Antibody edits at a charged site on a Rhodospirillales membrane protein

A site that mixes arginines and acidic side chains with exposed hydrophobic ones poses an awkward problem: a binder has to cover the greasy parts without stranding the charges beside them. That was the task for an antibody Fv against a membrane protein from Rhodospirillales, possibly just one domain of it. The structures and outcomes here all came from computation, and none was checked by experiment.

Target sequence: MQWTWDDTKDRRNRAKHGLPLSMGEVGLNDPLAISVPDPHPDGDRWISICAVGGRTVVVVHTWPDDGDREEAVGRIISVRPATSHERKRYEDGG

Starting design: VH: QVQLQESGAEVMKPGASVKISCKATGYSIADDIMEWVKQRPGHGLEWIGEIYVDDGKTYYNEKFKGKATFTADTSSNTAYMQLSSLTSEDSAVYYCARNNYILLYWGQGTTLTVSS VL: DIELTQSPATLSVTPGDSVSLSCRASQSIHFLLHWYQQKSHESPRLLIKYADDLESGIPSRFSGSGSGTDFTLSINSVETEDFGMYFCQQVYNFPFTFGGGTKLEIK

Modelled complex:
């Protein structure tokens, strides 16, 4: 799986959440990530609770049907810090 | 405006304990991470650990486990670090720092001197 | 622990010079590196977050670059107010270790 993102959304995410969208790429490589579908009018989206550097983040992204293939491309839409509730879900669910 | 005010300089004897305070003004510590950092002359900066103030969850650098203990009191908007069993190796400047991913603010530092 | 090696240890420059400070990680930390400035008798000050994101209020003569293991802090046209210590910190994995620092001093 390869990840891409829009530069304009990356600037907005840094301004709003203090995090680069590239952090989502690190987080989505977490084998213990908890991923759930997030139905959206513009297509299939996913919300993943991931660990990055002892922090828990929430990544909104796409996950194409051929996502197990090396050449598959997903999009990172947003990255934010997890709430304490989301961090506990990750820690308990892992 | 955001400020972190640490307690004043301390001179302590070996074997004692000290509790350094970090009082926040201009924001509530309740939803943020408070980090603690040690600086000795010639040794640079060492991350001691952090506390998620909302639920009290702590993470310590293994080097400081048993040495440092973090607590927080949201009613006084103050975070604390206790250092136990002091030795001359504990002589340093200690900083608290607010972390909410967007902003990182440091306290002014607390100088601790441990001597007999 | 992830080790950060900063070089050079000391950098002597004349105001107006452009300089680069190096921070090398013992393993990949992706973009998860911060740069700080510390002047005499002051607390550290965040300059650059996540390798290349200039903190609000920091002069544009400061910039950061790099990823993986090799990172650079650049100062274009050094001013007298810039001398002091510079530290990198990785925020990829606990403990969030710091580099040993580079002292930027006036020649």
């Amino acid at each position: 799986m390869q990840w891409t993102w829009d530069d304009t959304k990356d600037r907005r995410n840094r301004a709003k959440h203090g995090l680069p969208l590239s952090m989502g790429e690190v987080g989505l490589n977490d084998p213990l990530a908890i991923s759930v579908p997030d139905p959206h009018p513009d297509g299939d989206r996913w919300i993943s609770i991931c660990a990055v550097g002892g922090r828990t983040v929430v990544v909104v992204h796409t996950w194409p049907d051929d996502g197990d293939r090396e050449e598959a491309v997903g999009r990172i839409i947003s990255v934010r810090p997890a709430t304490s509730h989301e961090r506990k879900r990750y820690e308990d669910g892992g | 405006q955001v400020q972190l005010q640490e307690s004043g300089a301390e001179v302590m004897k070996p074997g004692a304990s000290v509790k350094i305070s970090c009082k926040a003004t201009g924001y509530s510590i309740a939803d943020d991470i408070m980090e603690w950092v040690k600086q000795r002359p010639g040794h640079g900066l060492e991350w001691i650990g952090e506390i998620y103030v909302d639920d009290g969850k702590t993470y310590y650098n293994e080097k400081f486990k048993g040495k440092a203990t973090f607590t927080a009191d949201t009613s006084s908007n103050t975070a604390y670090m206790q250092l136990s069993s002091l030795t001359s190796e504990d002589s340093a400047v200690y900083y608290c720092a607010r972390n909410n991913y967007i902003l990182l603010y440091w306290g002014q530092g607390t100088t601790l001197t441990v001597s007999s | 622990d992830i080790e950060l090696t900063q070089s050079p240890a000391t950098l002597s420059v004349t105001p107006g010079d452009s300089v680069s400070l190096s921070c090398r990680a013992s393993q990949s930390i992706h973009f998860l590196l911060h740069w700080y400035q510390q002047k005499s008798h002051e607390s550290p000050r965040l300059l650059i977050k996540y390798a290349d994101d200039l903190e609000s209020g920091i002069p544009s003569r400061f910039s950061g670059s790099g990823s993986g293991t090799d990172f650079t802090l650049s100062i274009n046209s050094v001013e007298t107010e810039d001398f002091g210590m510079y530290f990198c910190q990785q925020v990829y994995n606990f403990p969030f270790t710091f580099g040993g620092g580079t002292k930027l001093e006036i020649k």

Numbering is sequential along each chain, not by an antibody scheme. Binder residues are marked heavy or light, and all others belong to the target. Each variant was compared with the parent sequence, the best design up to that point.

At the start, heavy Glu35 and Glu50 formed salt bridges with Arg55, on a target strand. Heavy CDR2 faced the helical residues Ser84, Arg87 and Glu91. Light Tyr50 lay against Leu19, Pro20 and Met23, while light Asp52 and Asp53 paired with Arg14.

Applied to the starting design, heavy Leu103→Ser was predicted to favor binding. Neither side chain at this CDR3 position kept a steady contact with the target. Elsewhere, heavy Tyr52 gained a hydrogen bond to Arg55, while heavy Asp55 lost its salt bridge to Lys88 and heavy Tyr101 and Ile102 gave up some packing. The contacts do not explain the gain, though the loop may have settled differently. This became the parent sequence.

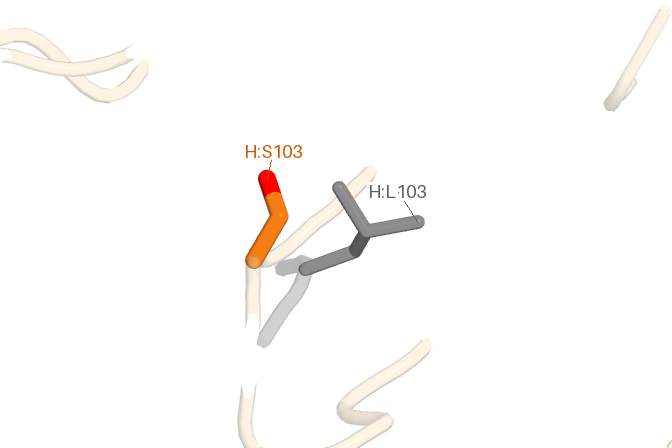
Heavy Leu103→Ser, with no target residue near enough to draw; in the close-ups, old side chains are gray, new ones orange and target residues blue. In every panel, a dashed line is a polar contact in that particular model; the text goes by what most predictions agree on, which may be fewer bonds.

Heavy Asp55→Glu with light Phe31→Tyr, Tyr92→Trp and Phe94→Leu was expected to impair binding severely. The old residues had paired with Arg87 and touched Ser22, Val52 and Gly54, respectively. The variant could not be placed reliably on the target, so I could not tell which of these seemingly conservative edits mattered.

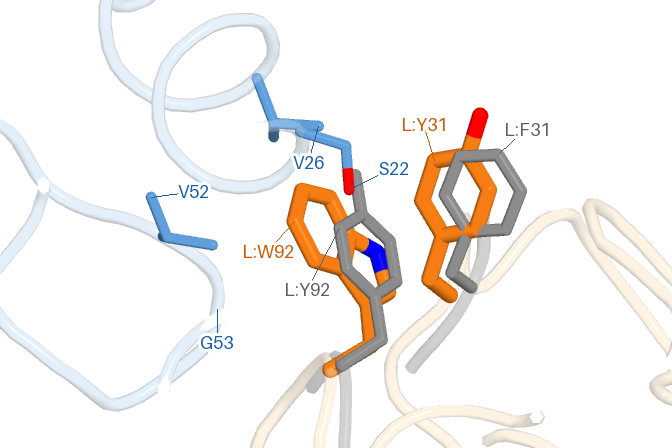
Light Tyr92→Trp and Phe31→Tyr, with target Ser22, Val26, Val52 and Gly53.

In the variant with heavy Asp55→Asn and Lys57→Arg plus light Tyr50→Arg and Tyr92→Ile, the modelled hold on the target was far weaker. Again no trustworthy complex emerged. The edits removed an acid that paired with Arg87 and put a charge where light Tyr50 had covered Leu19, Pro20 and Met23. Either could have been costly, but neither was isolated.

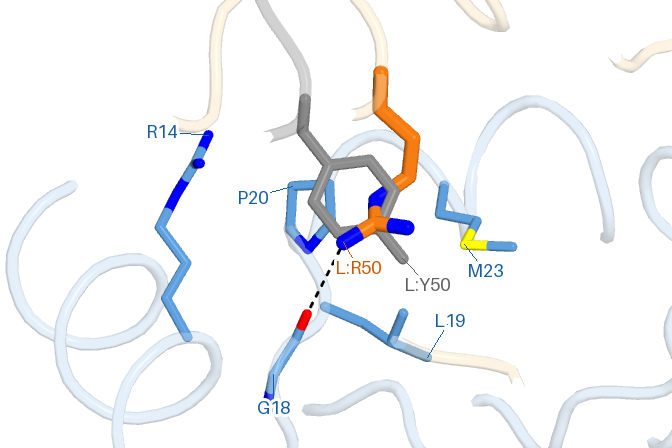
Light Tyr50→Arg, with target Arg14, Gly18, Leu19, Pro20 and Met23.

The predicted binding outcome for heavy Ile102→Pro was a large loss. Proline still rested on Gly18, as isoleucine had. Heavy Tyr52 lost its hydrogen bond to Arg55, but heavy Ile33 gained packing there and heavy Asp55 recovered Lys88. Those exchanges hardly account for the damage; I suspect proline's constrained backbone suited CDR3 poorly.

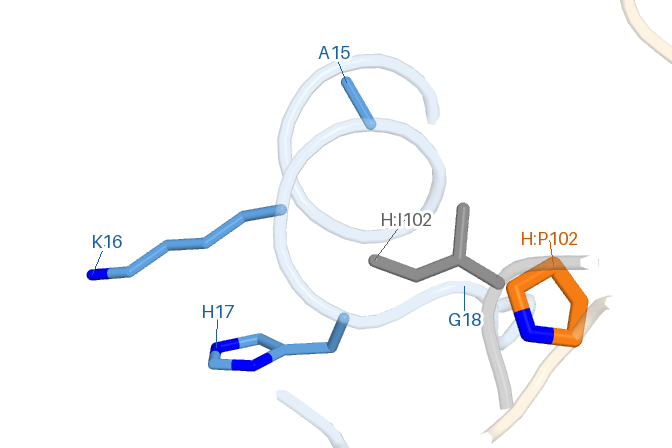
Heavy Ile102→Pro, with target Ala15, Lys16, His17 and Gly18.

I'd call heavy Asp54→Trp a predicted loser against this parent sequence. The CDR2 aspartate had hydrogen-bonded to Ser84 and formed a salt bridge with Arg87, whereas tryptophan only leaned on Ser84. Heavy Lys57 came to rest against Arg87, apparently a poor substitute for the lost polar contacts.

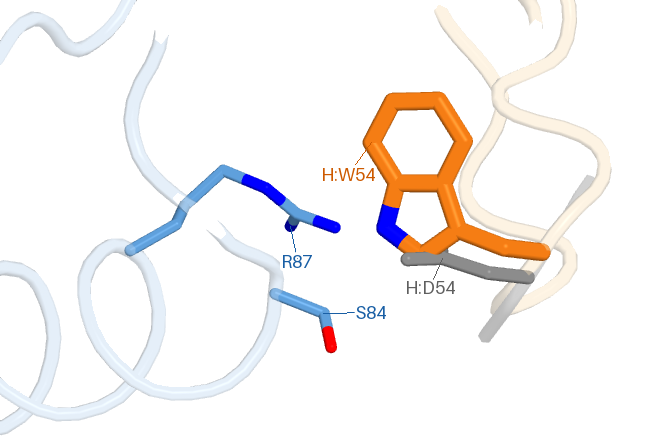
Heavy Asp54→Trp, with target Ser84 and Arg87.

Heavy Ile33→Thr disfavored binding in the prediction. The CDR1 isoleucine had only grazed Arg55, and threonine made no lasting contact. The hydrogen bond to Arg55 passed from heavy Tyr52 to heavy Tyr101, so isoleucine may have helped arrange the side chains around that arginine.

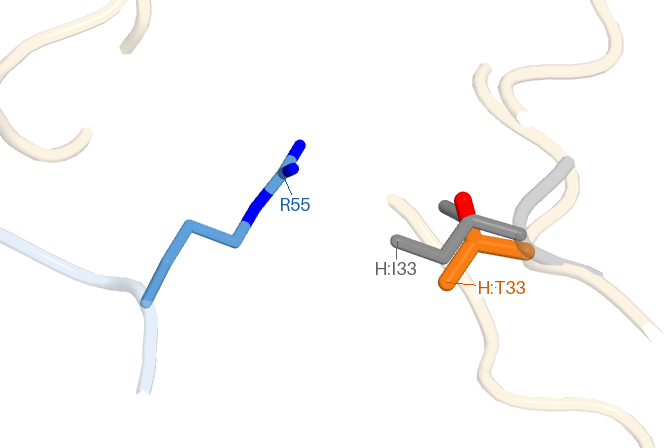
Heavy Ile33→Thr, with target Arg55.

Light Phe31→Thr made no real difference to predicted binding. In CDR1, packing against Ser22 gave way to a hydrogen bond with it, and heavy Ile33 and light Asn93 picked up contacts with Arg55 and Gly53. A ring seemed dispensable beside this small polar residue, but the edit was not kept.

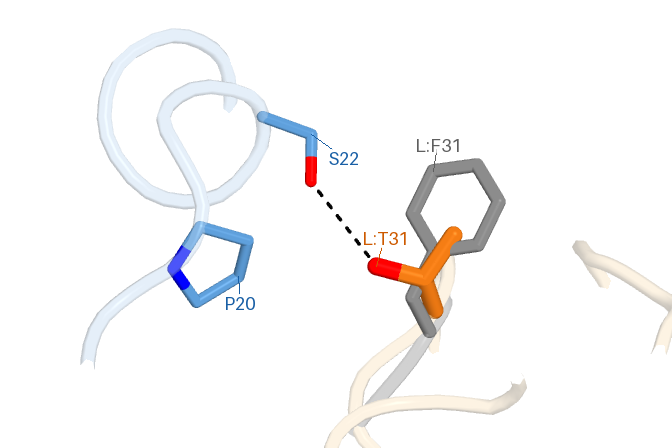
Light Phe31→Thr, with target Pro20 and Ser22.

With heavy Asn99→Asp and Tyr101→Phe plus light Tyr92→Leu and Phe96→Tyr, the computed hold was weaker. Heavy Asp99 added a salt bridge to Arg55, and heavy Phe101 reached Leu19 and Arg55 as well as Pro81. Light Leu92 traded Val52 packing for a backbone hydrogen bond to Gly53, light Tyr96 stayed against Arg55, and heavy Tyr52 lost its bond there. Perhaps another acid was too much for an arginine already paired with glutamates, but the edits cannot be separated.

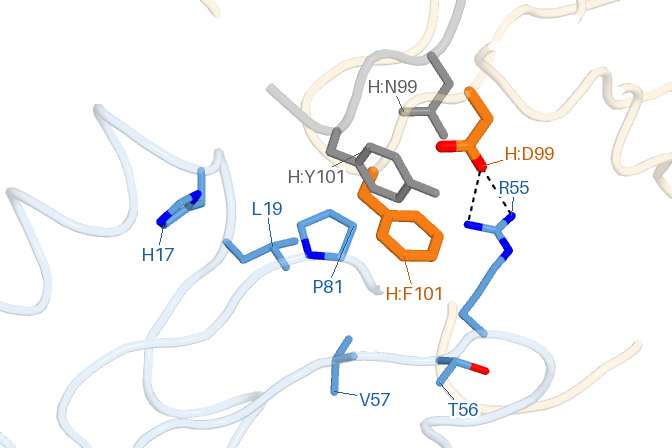
Heavy Tyr101→Phe and Asn99→Asp, with target His17, Leu19, Arg55, Thr56, Val57 and Pro81.

For heavy Ile33→Val, Glu50→Leu and Asp54→Ala with light Phe94→Tyr, the predicted outcome was a large loss. Heavy Val33 and Leu50 made no stable contacts, and heavy Ala54 merely brushed Ser84. Salt bridges to both Arg55 and Arg87 disappeared, which likely outweighed the new hydrogen bond from light Tyr94 to the Gly54 backbone.

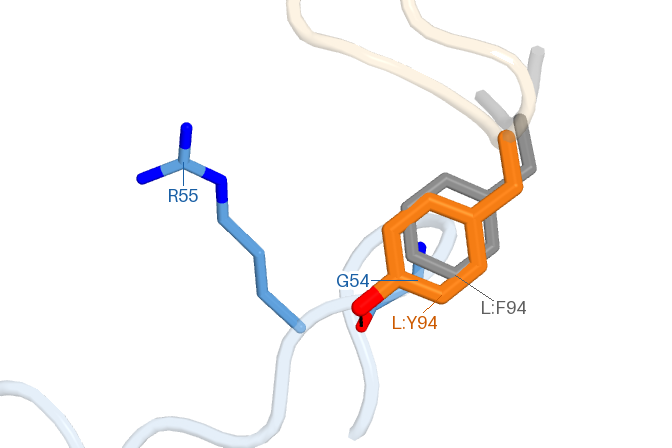
Light Phe94→Tyr, with target Gly54 and Arg55.

I'd call heavy Glu50→Leu alone a major loser for predicted binding. The CDR2 glutamate had paired with Arg55, and with leucine there the Fv found no convincing position on the target. An enclosed arginine needs compensation that leucine cannot supply, which may also explain much of the preceding result.

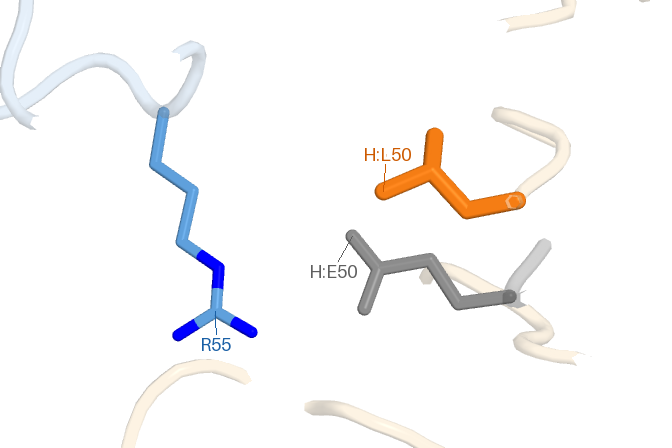
Heavy Glu50→Leu, with target Arg55.

Applied together, heavy Tyr52→Arg and Tyr101→Phe with light Phe31→Asp and Asp52→Asn were predicted to favor binding. Heavy Arg52 gave up tyrosine's bond to Arg55 and formed a salt bridge with Glu91, although it sat close to the like charge of Arg87. Heavy Phe101 extended from Pro81 across Leu19, Met23, Arg55 and Val57, a largely nonpolar pocket that plausibly suits a ring without a hydroxyl. Light Asp31 paired with Arg14, touched Pro20 and hydrogen-bonded to Ser22, while light Asn52 held Arg14 by a hydrogen bond instead of a salt bridge. No one edit could be credited, and all four entered the parent sequence.

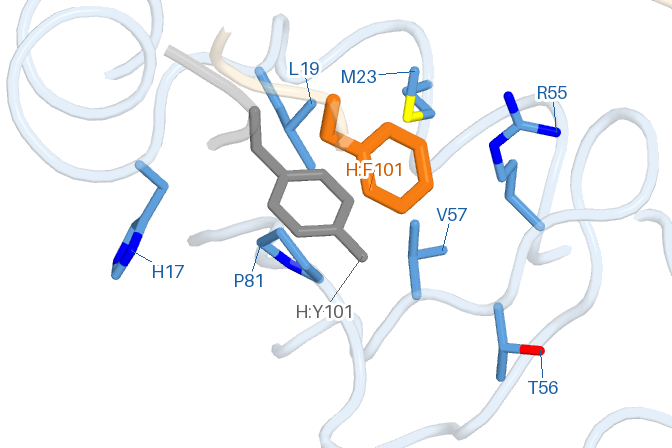
Heavy Tyr101→Phe, with target His17, Leu19, Met23, Arg55, Thr56, Val57 and Pro81.

Heavy Arg52→Tyr and Leu104→Ile with light Asp31→Val and Asn52→Asp left modelled binding about where it was. Heavy Tyr52 lost the Glu91 salt bridge but also the charge conflict with Arg87, and heavy position 104 stayed out of contact. Light Val31 retained only Pro20, while light Asp52 took over the pairing with Arg14. That arginine seemed able to accept an acid from either loop. The parent sequence stood.

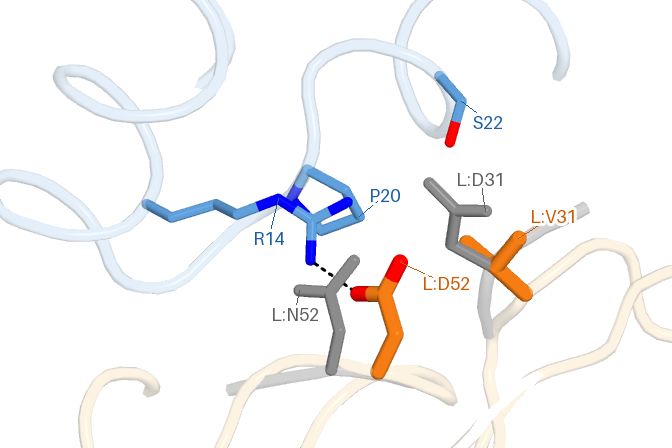
Light Asp31→Val and Asn52→Asp, with target Arg14, Pro20 and Ser22.

In the light Leu32→Phe variant, the predicted hold was weaker. Leucine had rested on Met23; phenylalanine also reached Ser22 and Val26, but light His30 lost contact with Glu25. The larger ring may have pushed CDR1 off its preferred seat on the helix.

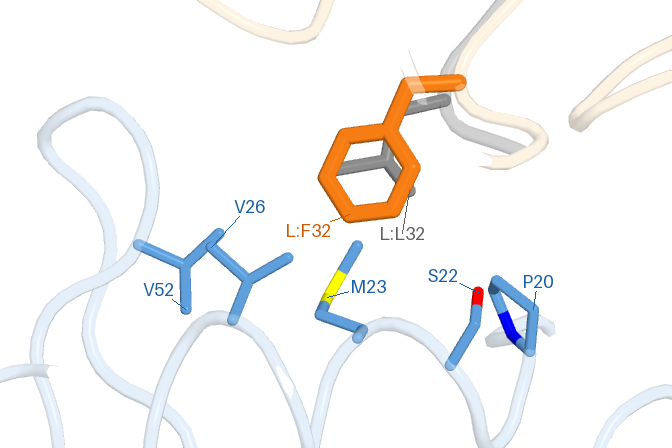
Light Leu32→Phe, with target Pro20, Ser22, Met23, Val26 and Val52.

The computed outcome for heavy Asp54→Thr with light Leu32→Val, Asp53→Trp and Phe94→Pro was a large loss. Salt bridges were downgraded at both ends of the site: heavy Thr54 only hydrogen-bonded to Arg87, and light Trp53 only lay against Arg14. Light Val32 kept Met23, but light Pro94 lost Gly54, and light Tyr50 slipped from Leu19 and its backbone bond to Arg14. The cost may have been cumulative.

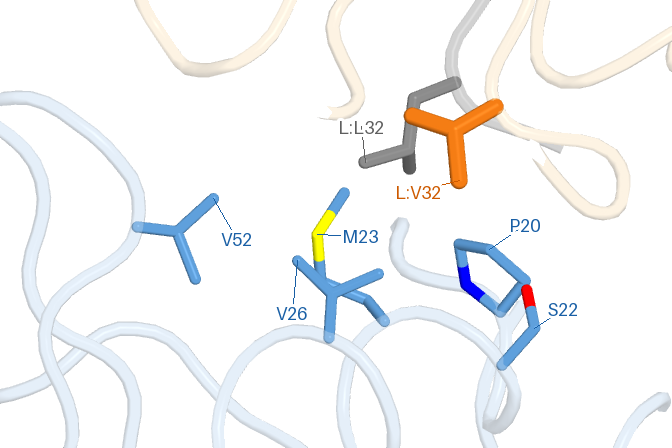
Light Leu32→Val, with target Pro20, Ser22, Met23, Val26 and Val52.

I'd call light Tyr92→Lys neutral for predicted binding. Both side chains at this CDR3 position touched Val26, presumably because lysine's aliphatic stem could stand in for the ring. Tyrosine was retained.

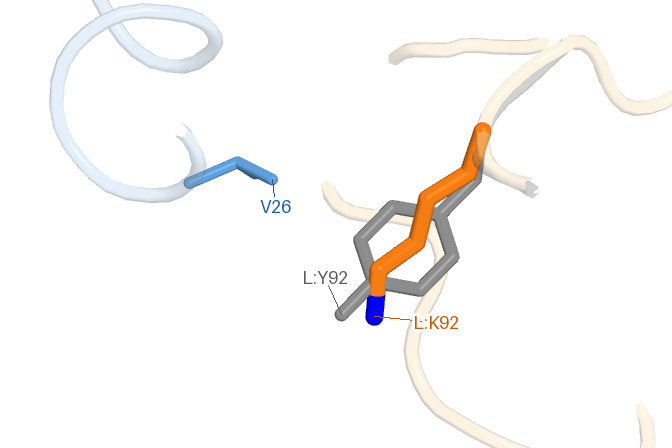
Light Tyr92→Lys, with target Val26.

Applied to the parent sequence, heavy Phe101→Gly was predicted to disfavor binding. The ring had filled the space among Leu19, Met23, Arg55, Val57 and Pro81, whereas glycine scarcely reached Leu19 and Arg55. The emptied pocket was the likely cause, perhaps along with a looser loop.

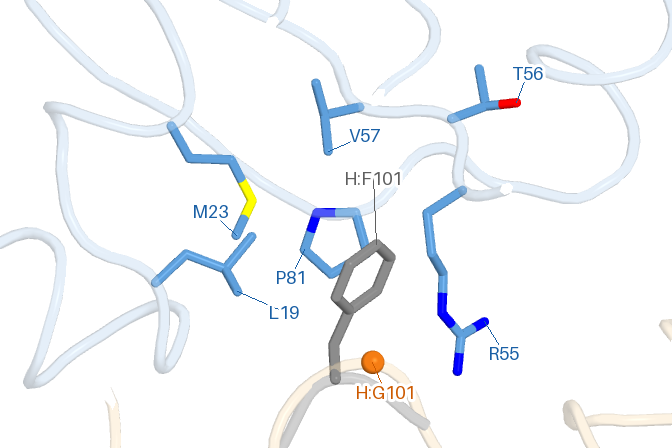
Heavy Phe101→Gly, with target Leu19, Met23, Arg55, Thr56, Val57 and Pro81.

Heavy Asp54→Trp, applied to the current parent sequence, was predicted to improve binding. Tryptophan gave up the salt bridge to Arg87 but packed against that arginine and hydrogen-bonded to Glu91. Heavy Asp55 also released Arg87, while heavy Asp31 moved in to pair with it and bond to Ser84. Heavy Arg52 left Arg87 and gained a hydrogen bond to the Gly54 backbone. Unlike the earlier tryptophan variant, this one found Arg87 a replacement acid and relieved a charge conflict, which may explain the opposite result. It became the parent sequence.

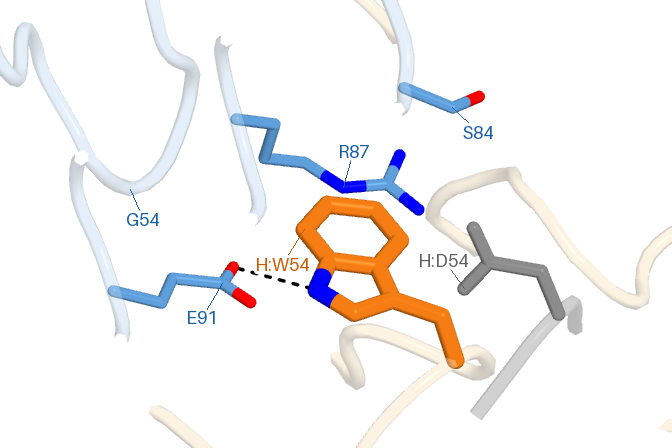
Heavy Asp54→Trp, with target Gly54, Ser84, Arg87 and Glu91.

In the heavy Arg52→Tyr variant, the modelled hold was far weaker. Tyrosine lay against Arg87, abandoning Glu91 and Gly54. Heavy Trp54 again touched Ser84, and heavy Asp31 lost Ser84 and Arg87, although heavy Asp55 regained the latter. Tyrosine had been tolerated alongside heavy Asp54, so I infer that heavy Trp54 depended on heavy Arg52.

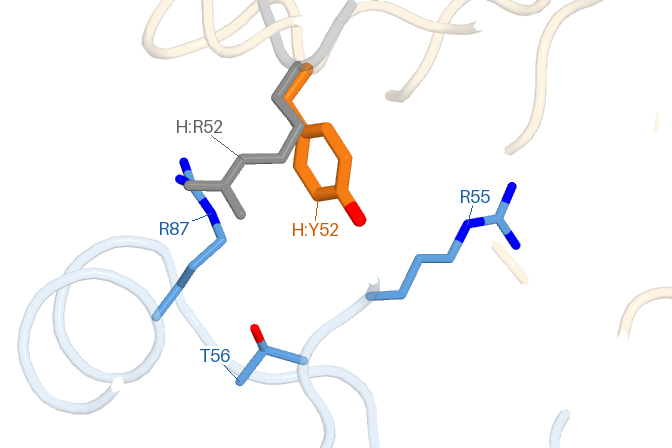
Heavy Arg52→Tyr, with target Arg55, Thr56 and Arg87 and the old binder laid onto the new pose.

The best design overall carried heavy Tyr52→Arg, Asp54→Trp, Tyr101→Phe and Leu103→Ser, with light Phe31→Asp and Asp52→Asn. Its predicted binding was far better than that of the start, and its interface was modelled with confidence.

Final design: VH: QVQLQESGAEVMKPGASVKISCKATGYSIADDIMEWVKQRPGHGLEWIGEIRVWDGKTYYNEKFKGKATFTADTSSNTAYMQLSSLTSEDSAVYYCARNNFISLYWGQGTTLTVSS VL: DIELTQSPATLSVTPGDSVSLSCRASQSIHDLLHWYQQKSHESPRLLIKYANDLESGIPSRFSGSGSGTDFTLSINSVETEDFGMYFCQQVYNFPFTFGGGTKLEIK

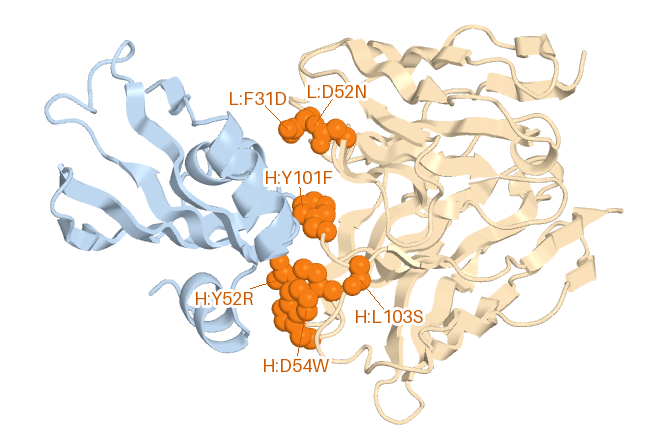
The whole final complex, with the target pale blue, the binder pale orange and side chains that differ from the start as orange spheres.

The predictions favored an acidic partner for each of the site's arginines: heavy Glu50 with Glu35 for Arg55, heavy Asp31 for Arg87, and light Asp53 with light Asp31 or Asp52 for Arg14. Between those charges, they favored nonpolar cover, with a ring at heavy 101 against Met23 and Arg55, isoleucine at heavy 102 by Gly18, and light Tyr50 and Leu32 over the patch around Met23. At Glu91 they favored heavy Arg52 and Trp54 as a pair. Light positions 31 and 92 were more forgiving, and serine was preferred to leucine at heavy 103. The predictions argued against leucine at heavy 50, threonine at heavy 33, glycine at heavy 101, proline at heavy 102, phenylalanine at light 32, and tryptophan at heavy 54 with tyrosine at heavy 52.